Q: Which surface of the Enterococcus DUF771 domain-containing protein does this nanobody cover?

Target: MTQLIESKISIKIPSNLILIEKAKVLELENQSLIGQTWNAKDVTNRLGGKDIRDWKLVFYKHREEVDIKNGGFVKFPTRKGMPWKFHAKMTAHFIDNHWKEFMETKDRF

Starting nanobody: QLQLVESGGGLVQAGGSMRLSCAASRNLDFMLYGWHRQAPGKQRELVAKIDTHGSFYADSVKGRFTISRDNTKNTVYLQMNSLKVEDTAVYYCAALEYKTGKTYWGQGTQVTVSS

Structure prediction before any mutation:
């Protein structure tokens, strides 16, 4: 025979701690960009839908700094059909630091 | 310094085909190559351009012209099919060096399409 005893308790949550849903933790971890690899669509989305023909010019101009072959964070395509690959966190930082250049650069060729 | 030399132009009947070639003096990765044209009394206009990601065509030539590149020969081609009299122009090969933003131009080759 199973008996149930119920009681109410109060648990104080220290001011430097919070209770949050597990799903919210996973969402916040995804937003951190840590461990993520971006493709060209991700860069386009980060730039609010800016055309790849325009934003790629900024990465090419800064190739010596950003190319993975030089210790950077961008794997440039070297053959037709090869995808772009970007270190997500470093790329987001680069975009923030060069925001004006990204907004002002347009393919006029 | 990059030099671009066009060849393959000339006279062709409407509906005919022609292939232009552009020989580059050196191979530079991360270059954008293109063909522009200038008809008499008109401004120079983009025809087609190509890099490692793909190609782009002006609406007036889509489906008729094909740009391509042979990396082993440092040569860019423009295959022009179903030619029209309005395609008559001087065709210029051009290259944009991405690192510097500098554009290089060839001397141009005349294409004349007769009816």
């Amino acid at each position: 025979m199973t008996q149930l005893i119920e009681s109410k308790i109060s648990i104080k949550i220290p001011s430097n701690l919070i209770l949050i849903e597990k799903a919210k933790v996973l969402e916040l971890e995804n937003q951190s960009l840590i461990g993520q690899t971006w493709n060209a669509k991700d860069v386009t989305n980060r730039l609010g839908g800016k055309d790849i023909r325009d934003w790629k010019l900024v990465f090419y101009k800064h190739r010596e700094e950003v190319d993975i072959k030089n210790g950077g964070f961008v794997k440039f395509p070297t053959r037709k059909g090869m995808p772009w690959k970007f270190h997500a966190k470093m790329t987001a930082h680069f975009i923030d630091n060069h925001w004006k250049e990204f907004m002002e650069t347009k393919d006029r060729f | 310094q990059l030099q671009l030399v066009e060849s393959g132009g000339g006279l062709v009947q409407a509906g005919g085909s022609m292939r232009l070639s552009c020989a580059a003096s050196r191979n530079l990765d991360f270059m954008l190559y293109g063909w522009h044209r200038q008809a008499p009394g008109k401004q120079r206009e983009l025809v087609a351009k190509i890099d490692t990601h793909g190609s782009f065509y002006a609406d007036s030539v889509k489906g008729r012209f094909t740009i391509s590149r042979d990396n082993t020969k440092n040569t860019v081609y423009l295959q022009m099919n179903s030619l029209k009299v309005e395609d008559t122009a001087v065709y210029y090969c051009a290259a944009l060096e991405y690192k510097t933003g500098k554009t290089y131009w060839g001397q141009g080759t005349q294409v004349t399409v007769s009816s």

A: It covers a helical stretch from Arg53 to Glu64, a loop including Thr78 and Trp84, and the target's tail at Asp107 and Phe109. Numbering is sequential along each chain, not by an antibody scheme. Structures and binding effects here are a model's presumably reasonable guesses, not measurements.

Q: The starting design is our reference. Its Asp29 has no steady partner, and Thr52 rests on target Thr78. What does D29Y+T52E do?

A: Predicted affinity decreases. The model cannot place this candidate reliably, and neither replacement can be blamed alone.

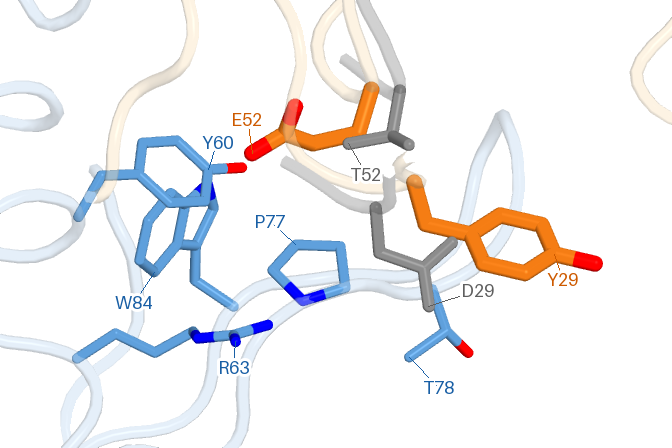
D29Y+T52E overlaid on the reference pose near target Tyr60, Arg63 and Thr78, with old side chains gray, new ones orange and target residues blue. These views use one predicted model apiece and draw its polar contacts as dashes; the text follows the consensus of the predictions, so the two can differ.

Q: In CDR1, Phe30 touches target Tyr60, Arg63 and Phe76; in CDR3, Leu96 touches target Phe109. How about F30M+L96F?

A: Predicted binding is about the same, so the reference stays. Met30 keeps only Arg63, while Phe96 meets Phe109, where ring-to-ring contact may offset the loss.

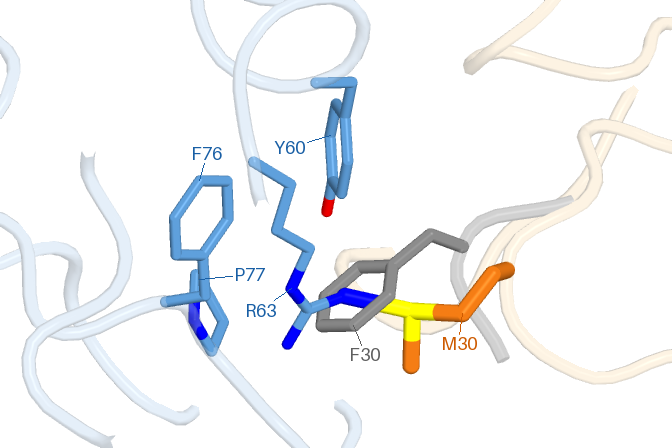
F30M beside target Tyr60, Arg63 and Phe76.

Q: And F30M+L96V, at those same contacts?

A: Predicted binding is weaker, with an uncertain pose. Only position 96 differs from the previous candidate, so valine may be too short to cover target Phe109.

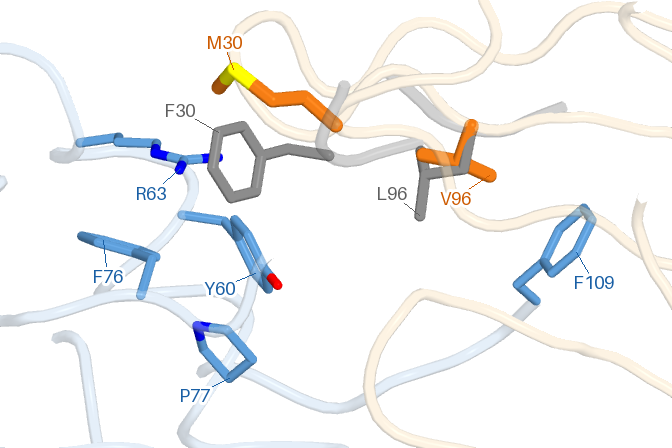
F30M+L96V with target Tyr60, Arg63 and Phe109.

Q: CDR3's Tyr98 lies against target Leu57 and Tyr60. What about Y98D?

A: It is predicted to impair binding, and no dependable pose emerges. A short, charged side chain probably suits this hydrophobic helix face poorly.

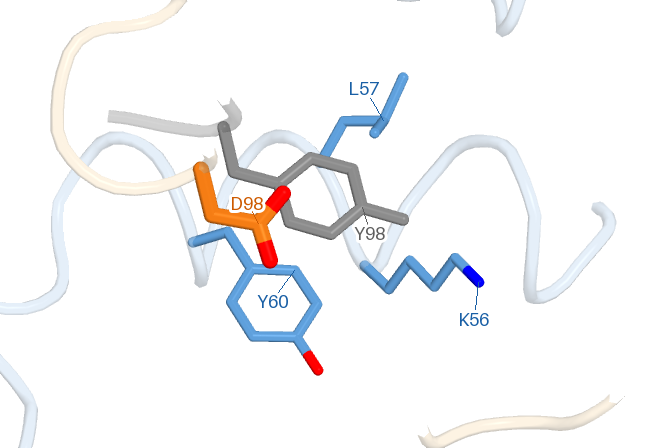
Y98D overlaid on the reference pose near target Leu57 and Tyr60.

Q: Binder Leu32 contacts target Phe109, which Tyr33 only grazes. What happens with L32I+Y33M?

A: Predicted affinity hardly moves, and the pair is not kept. Both positions meet Phe109 as before, though binder Phe30 loses target Tyr60 and binder His53 loses its hydrogen bond to target Trp84.

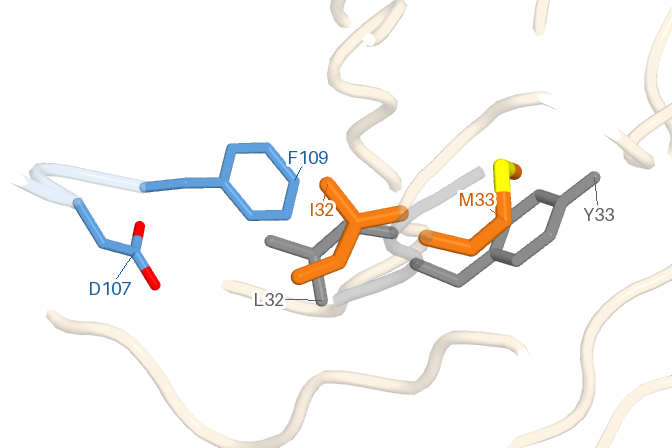
L32I+Y33M near target Asp107 and Phe109.

Q: What does L96Y do, where leucine meets target Phe109?

A: Predicted binding is essentially unchanged, so the reference stands. Tyrosine keeps that contact, suggesting there is room for a ring.

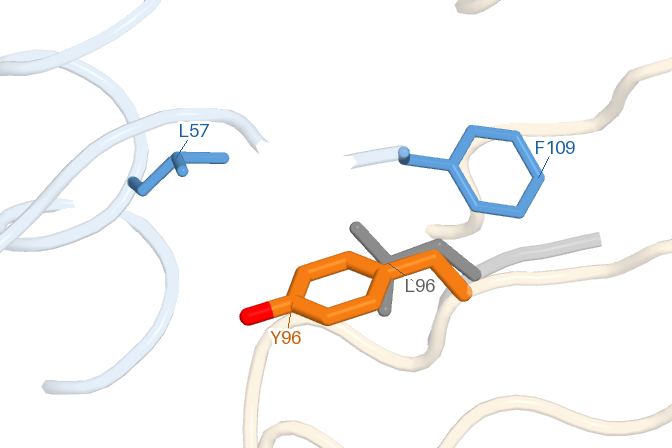
L96Y beside target Leu57 and Phe109.

Q: F30W+Y33M changes the ring on target Tyr60, Arg63 and Phe76, and the one grazing Phe109. How does it fare?

A: Predicted affinity increases, and this becomes the reference. Trp30 lies against Tyr60 and Arg63, while Met33 only brushes Phe109. The broader ring may cover the helix better, but its effect is not isolated.

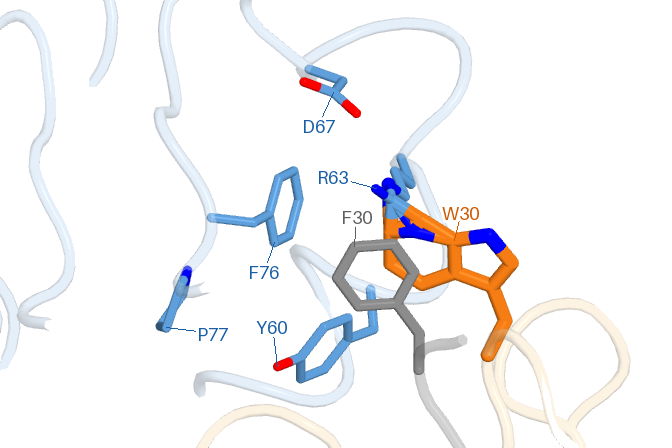
F30W near target Tyr60, Arg63 and Phe76.

Q: In CDR2, Asp51 forms a salt bridge with target Lys56. Thr52 touches target Thr78 and now shares a backbone hydrogen bond with target Lys80. What about D51L+T52Q?

A: By the model, it is far less likely to bind, and its placement is unclear. Leucine cannot pair with lysine's charge, a plausible cause, though glutamine may contribute.

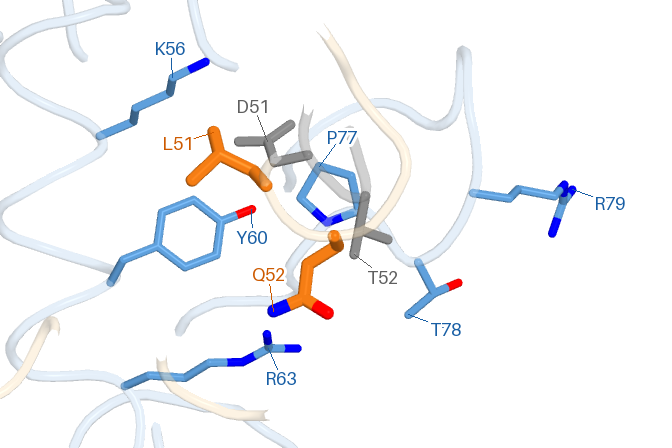
D51L+T52Q near target Lys56, Tyr60 and Thr78.

Q: And W30F+T52D, where tryptophan covers target Tyr60 and Arg63 and threonine holds that same loop?

A: Predicted binding weakens, with no trustworthy pose. The smaller ring, the new charge by the loop, or both could be responsible.

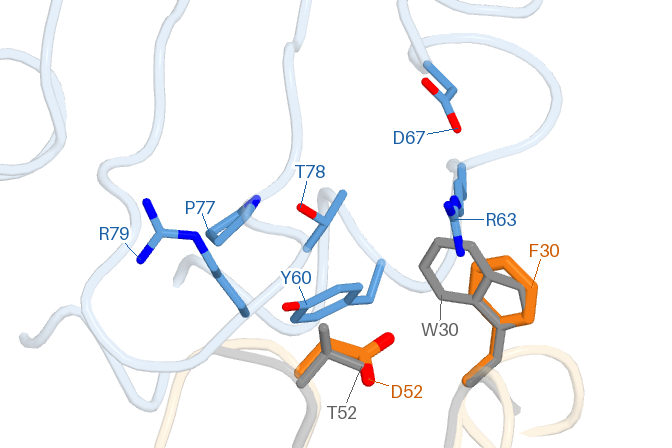
W30F+T52D overlaid on the reference pose near target Tyr60, Arg63 and Thr78.

Q: Binder Lys49 forms a salt bridge with target Asp107, touches Phe109 and hydrogen-bonds to its backbone. What does K49H+T52S do, changing the loop contact too?

A: Predicted affinity decreases sharply, and the model settles on no clear arrangement. Histidine probably cannot hold the tail as lysine does, and serine lacks threonine's methyl group for packing.

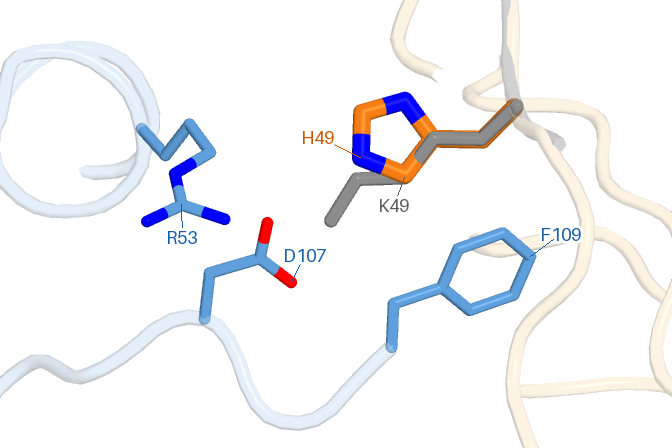
K49H overlaid on the reference pose near target Asp107 and Phe109.

Q: Binder His53 now touches target Pro77 and Trp84 and hydrogen-bonds to the Met82 backbone. How does H53L compare?

A: Predicted binding is similar, so histidine stays. Leucine keeps Pro77 and Trp84, suggesting that the hydrogen bond is dispensable.

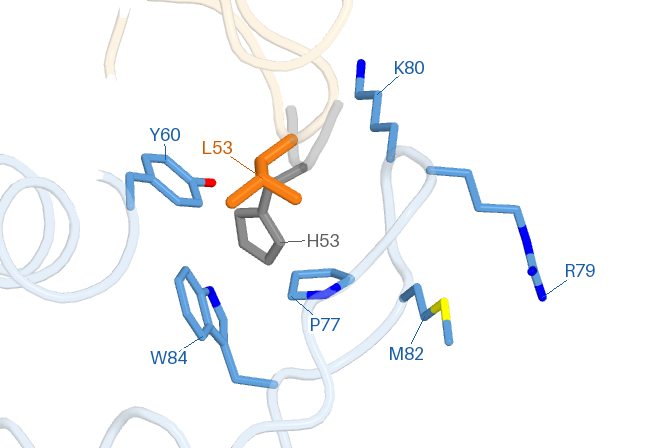
H53L near target Pro77, Met82 and Trp84.

Q: What about K49H alone, opposite target Asp107 and Phe109?

A: It is predicted to impair binding, leaving the pose in doubt. Shorter and mostly neutral, histidine probably forfeits the salt bridge. The drop is smaller than with K49H+T52S, implying that serine adds a cost there.

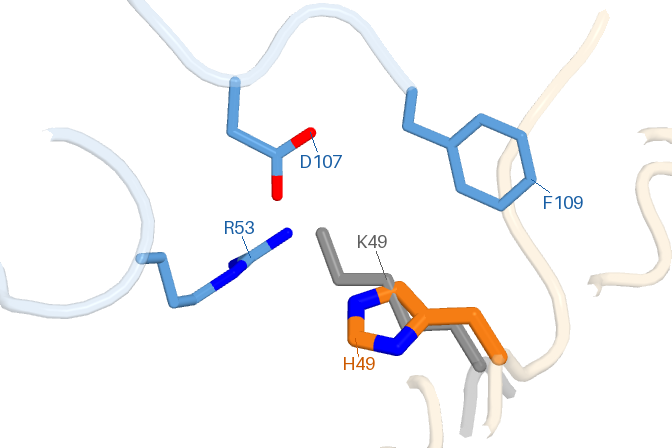
K49H beside target Arg53, Asp107 and Phe109.

Q: And L32I alone, where leucine rests on target Phe109?

A: Predicted affinity decreases. Ile32 still touches Phe109, and binder His53 gains a hydrogen bond to target Tyr60, so contacts do not explain it. Since L32I+Y33M is neutral in the starting design, the surrounding sequence may matter.

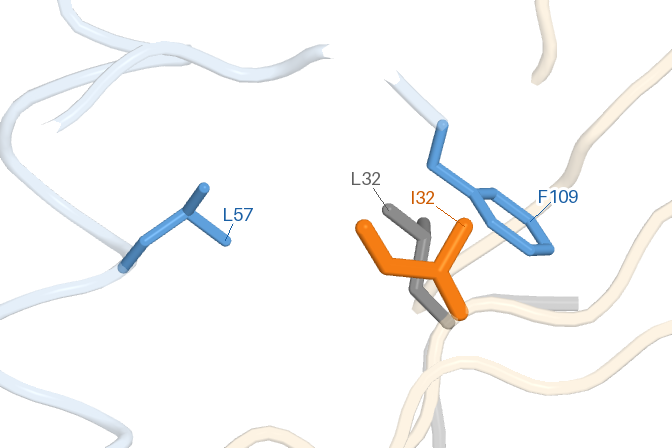
L32I near target Leu57 and Phe109.

Q: What does H53S do to the binder's site on target Pro77, Met82 and Trp84?

A: Predicted binding is much stronger, making this the reference. Ser53 hydrogen-bonds to target Lys56 and, through its backbone, to Tyr60, while touching Tyr60, Pro77 and Trp84. Binder Asp51 now reaches Tyr60, and Thr52 trades its Lys80 bond for hydrogen bonds to Tyr60 and the Pro77 backbone. A small polar residue apparently lets CDR2 settle closer to the helix.

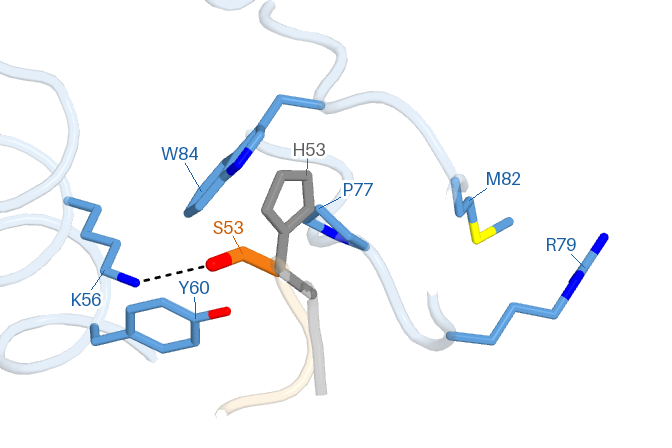
H53S among target Lys56, Tyr60, Pro77 and Trp84.

Q: Binder Phe56 leans on target Arg53. How about F56Y?

A: Predicted affinity stays level, and phenylalanine is retained. Tyrosine keeps the contact and adds a hydrogen bond to Arg53, which perhaps only replaces one with water.

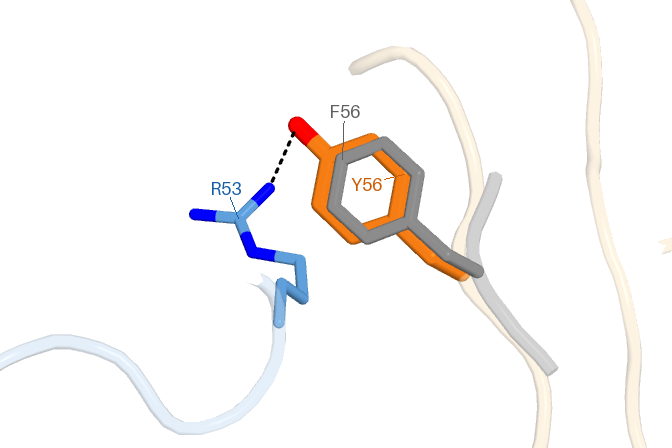
F56Y beside target Arg53.

Q: Binder Met31 has no steady target contact, and Leu96 touches target Phe109. What comes of M31F+L96Y?

A: The pair is predicted to improve binding greatly and becomes the reference. Tyr96 keeps Phe109, and Phe31 has no steady partner either. Binder Trp30 gains target Glu64, while binder His36 leaves Phe109. Since L96Y alone is neutral in the starting design, Phe31 may help shape CDR1, but neither replacement is isolated in this background.

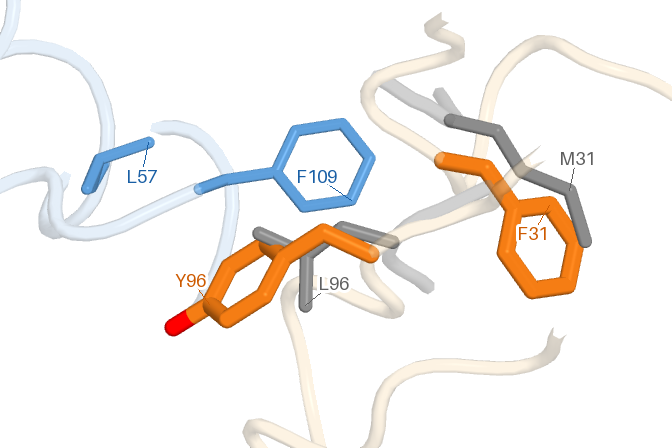
M31F+L96Y with target Leu57 and Phe109.

Q: Binder Ala94 and Tyr96 both contact target Phe109. What about A94I+Y96D?

A: Predicted binding is far weaker. Ile94 loses its contact, although Asp96 keeps Phe109 and forms a salt bridge with target Arg108. The binder's Gly101 backbone also bonds to Arg108, and His36 regains Phe109. Bulk at 94 or charge beside the target's ring may outweigh those gains.

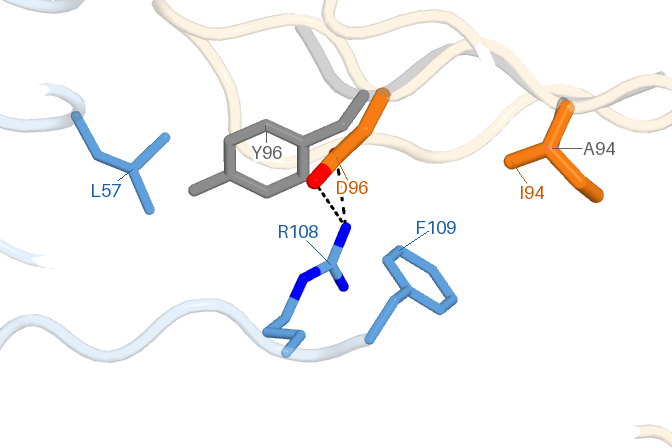
A94I+Y96D near target Arg108 and Phe109.

Q: And L32D, replacing the leucine against target Phe109?

A: The model finds this candidate far less likely to bind and cannot position it with confidence. Burying a charge against that ring is probably costly.

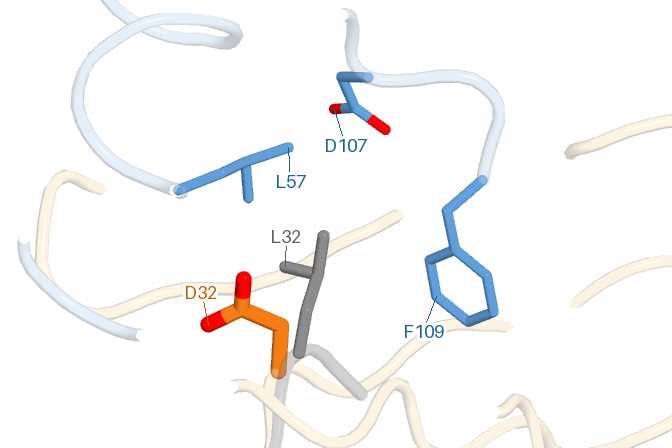
L32D overlaid on the reference pose near target Leu57, Asp107 and Phe109.

Q: Which candidate is best overall?

A: The one carrying F30W+M31F+Y33M+H53S+L96Y. Its predicted binding is far stronger than the starting design's, with a confidently modelled interface.

Its sequence: QLQLVESGGGLVQAGGSMRLSCAASRNLDWFLMGWHRQAPGKQRELVAKIDTSGSFYADSVKGRFTISRDNTKNTVYLQMNSLKVEDTAVYYCAAYEYKTGKTYWGQGTQVTVSS

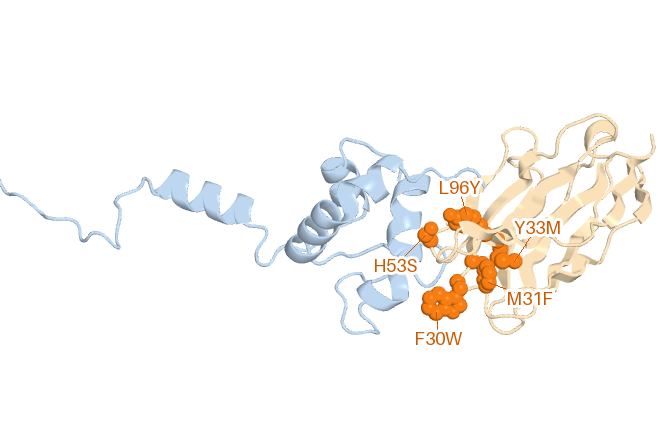
The final complex, with the target pale blue, the binder pale orange and changed side chains as orange spheres.

Q: What does this target want from a binder?

A: The predictions favor hydrophobic surroundings for target Phe109, supplied by binder Leu32, a small Ala94 and a large residue such as tyrosine at 96. Along the helix they favor binder rings: Trp30 on target Arg63 and Glu64, Tyr98 on Leu57 and Tyr60, and phenylalanine or tyrosine at 56 on Arg53. Binder Phe31 may help indirectly.

They also favor complementary charges, with binder Lys49, Asp51 and Lys99 facing target Asp107, Lys56 and Glu64 respectively, though Lys99 is never varied. Small, polar Thr52 and Ser53 link the binder's CDR2 to the target's helix and loop.

Candidates fare worse in the model when they lose the charges at 49 or 51, replace Thr52, or put aspartate at 32, 96 or 98, although several of those replacements appear only in pairs.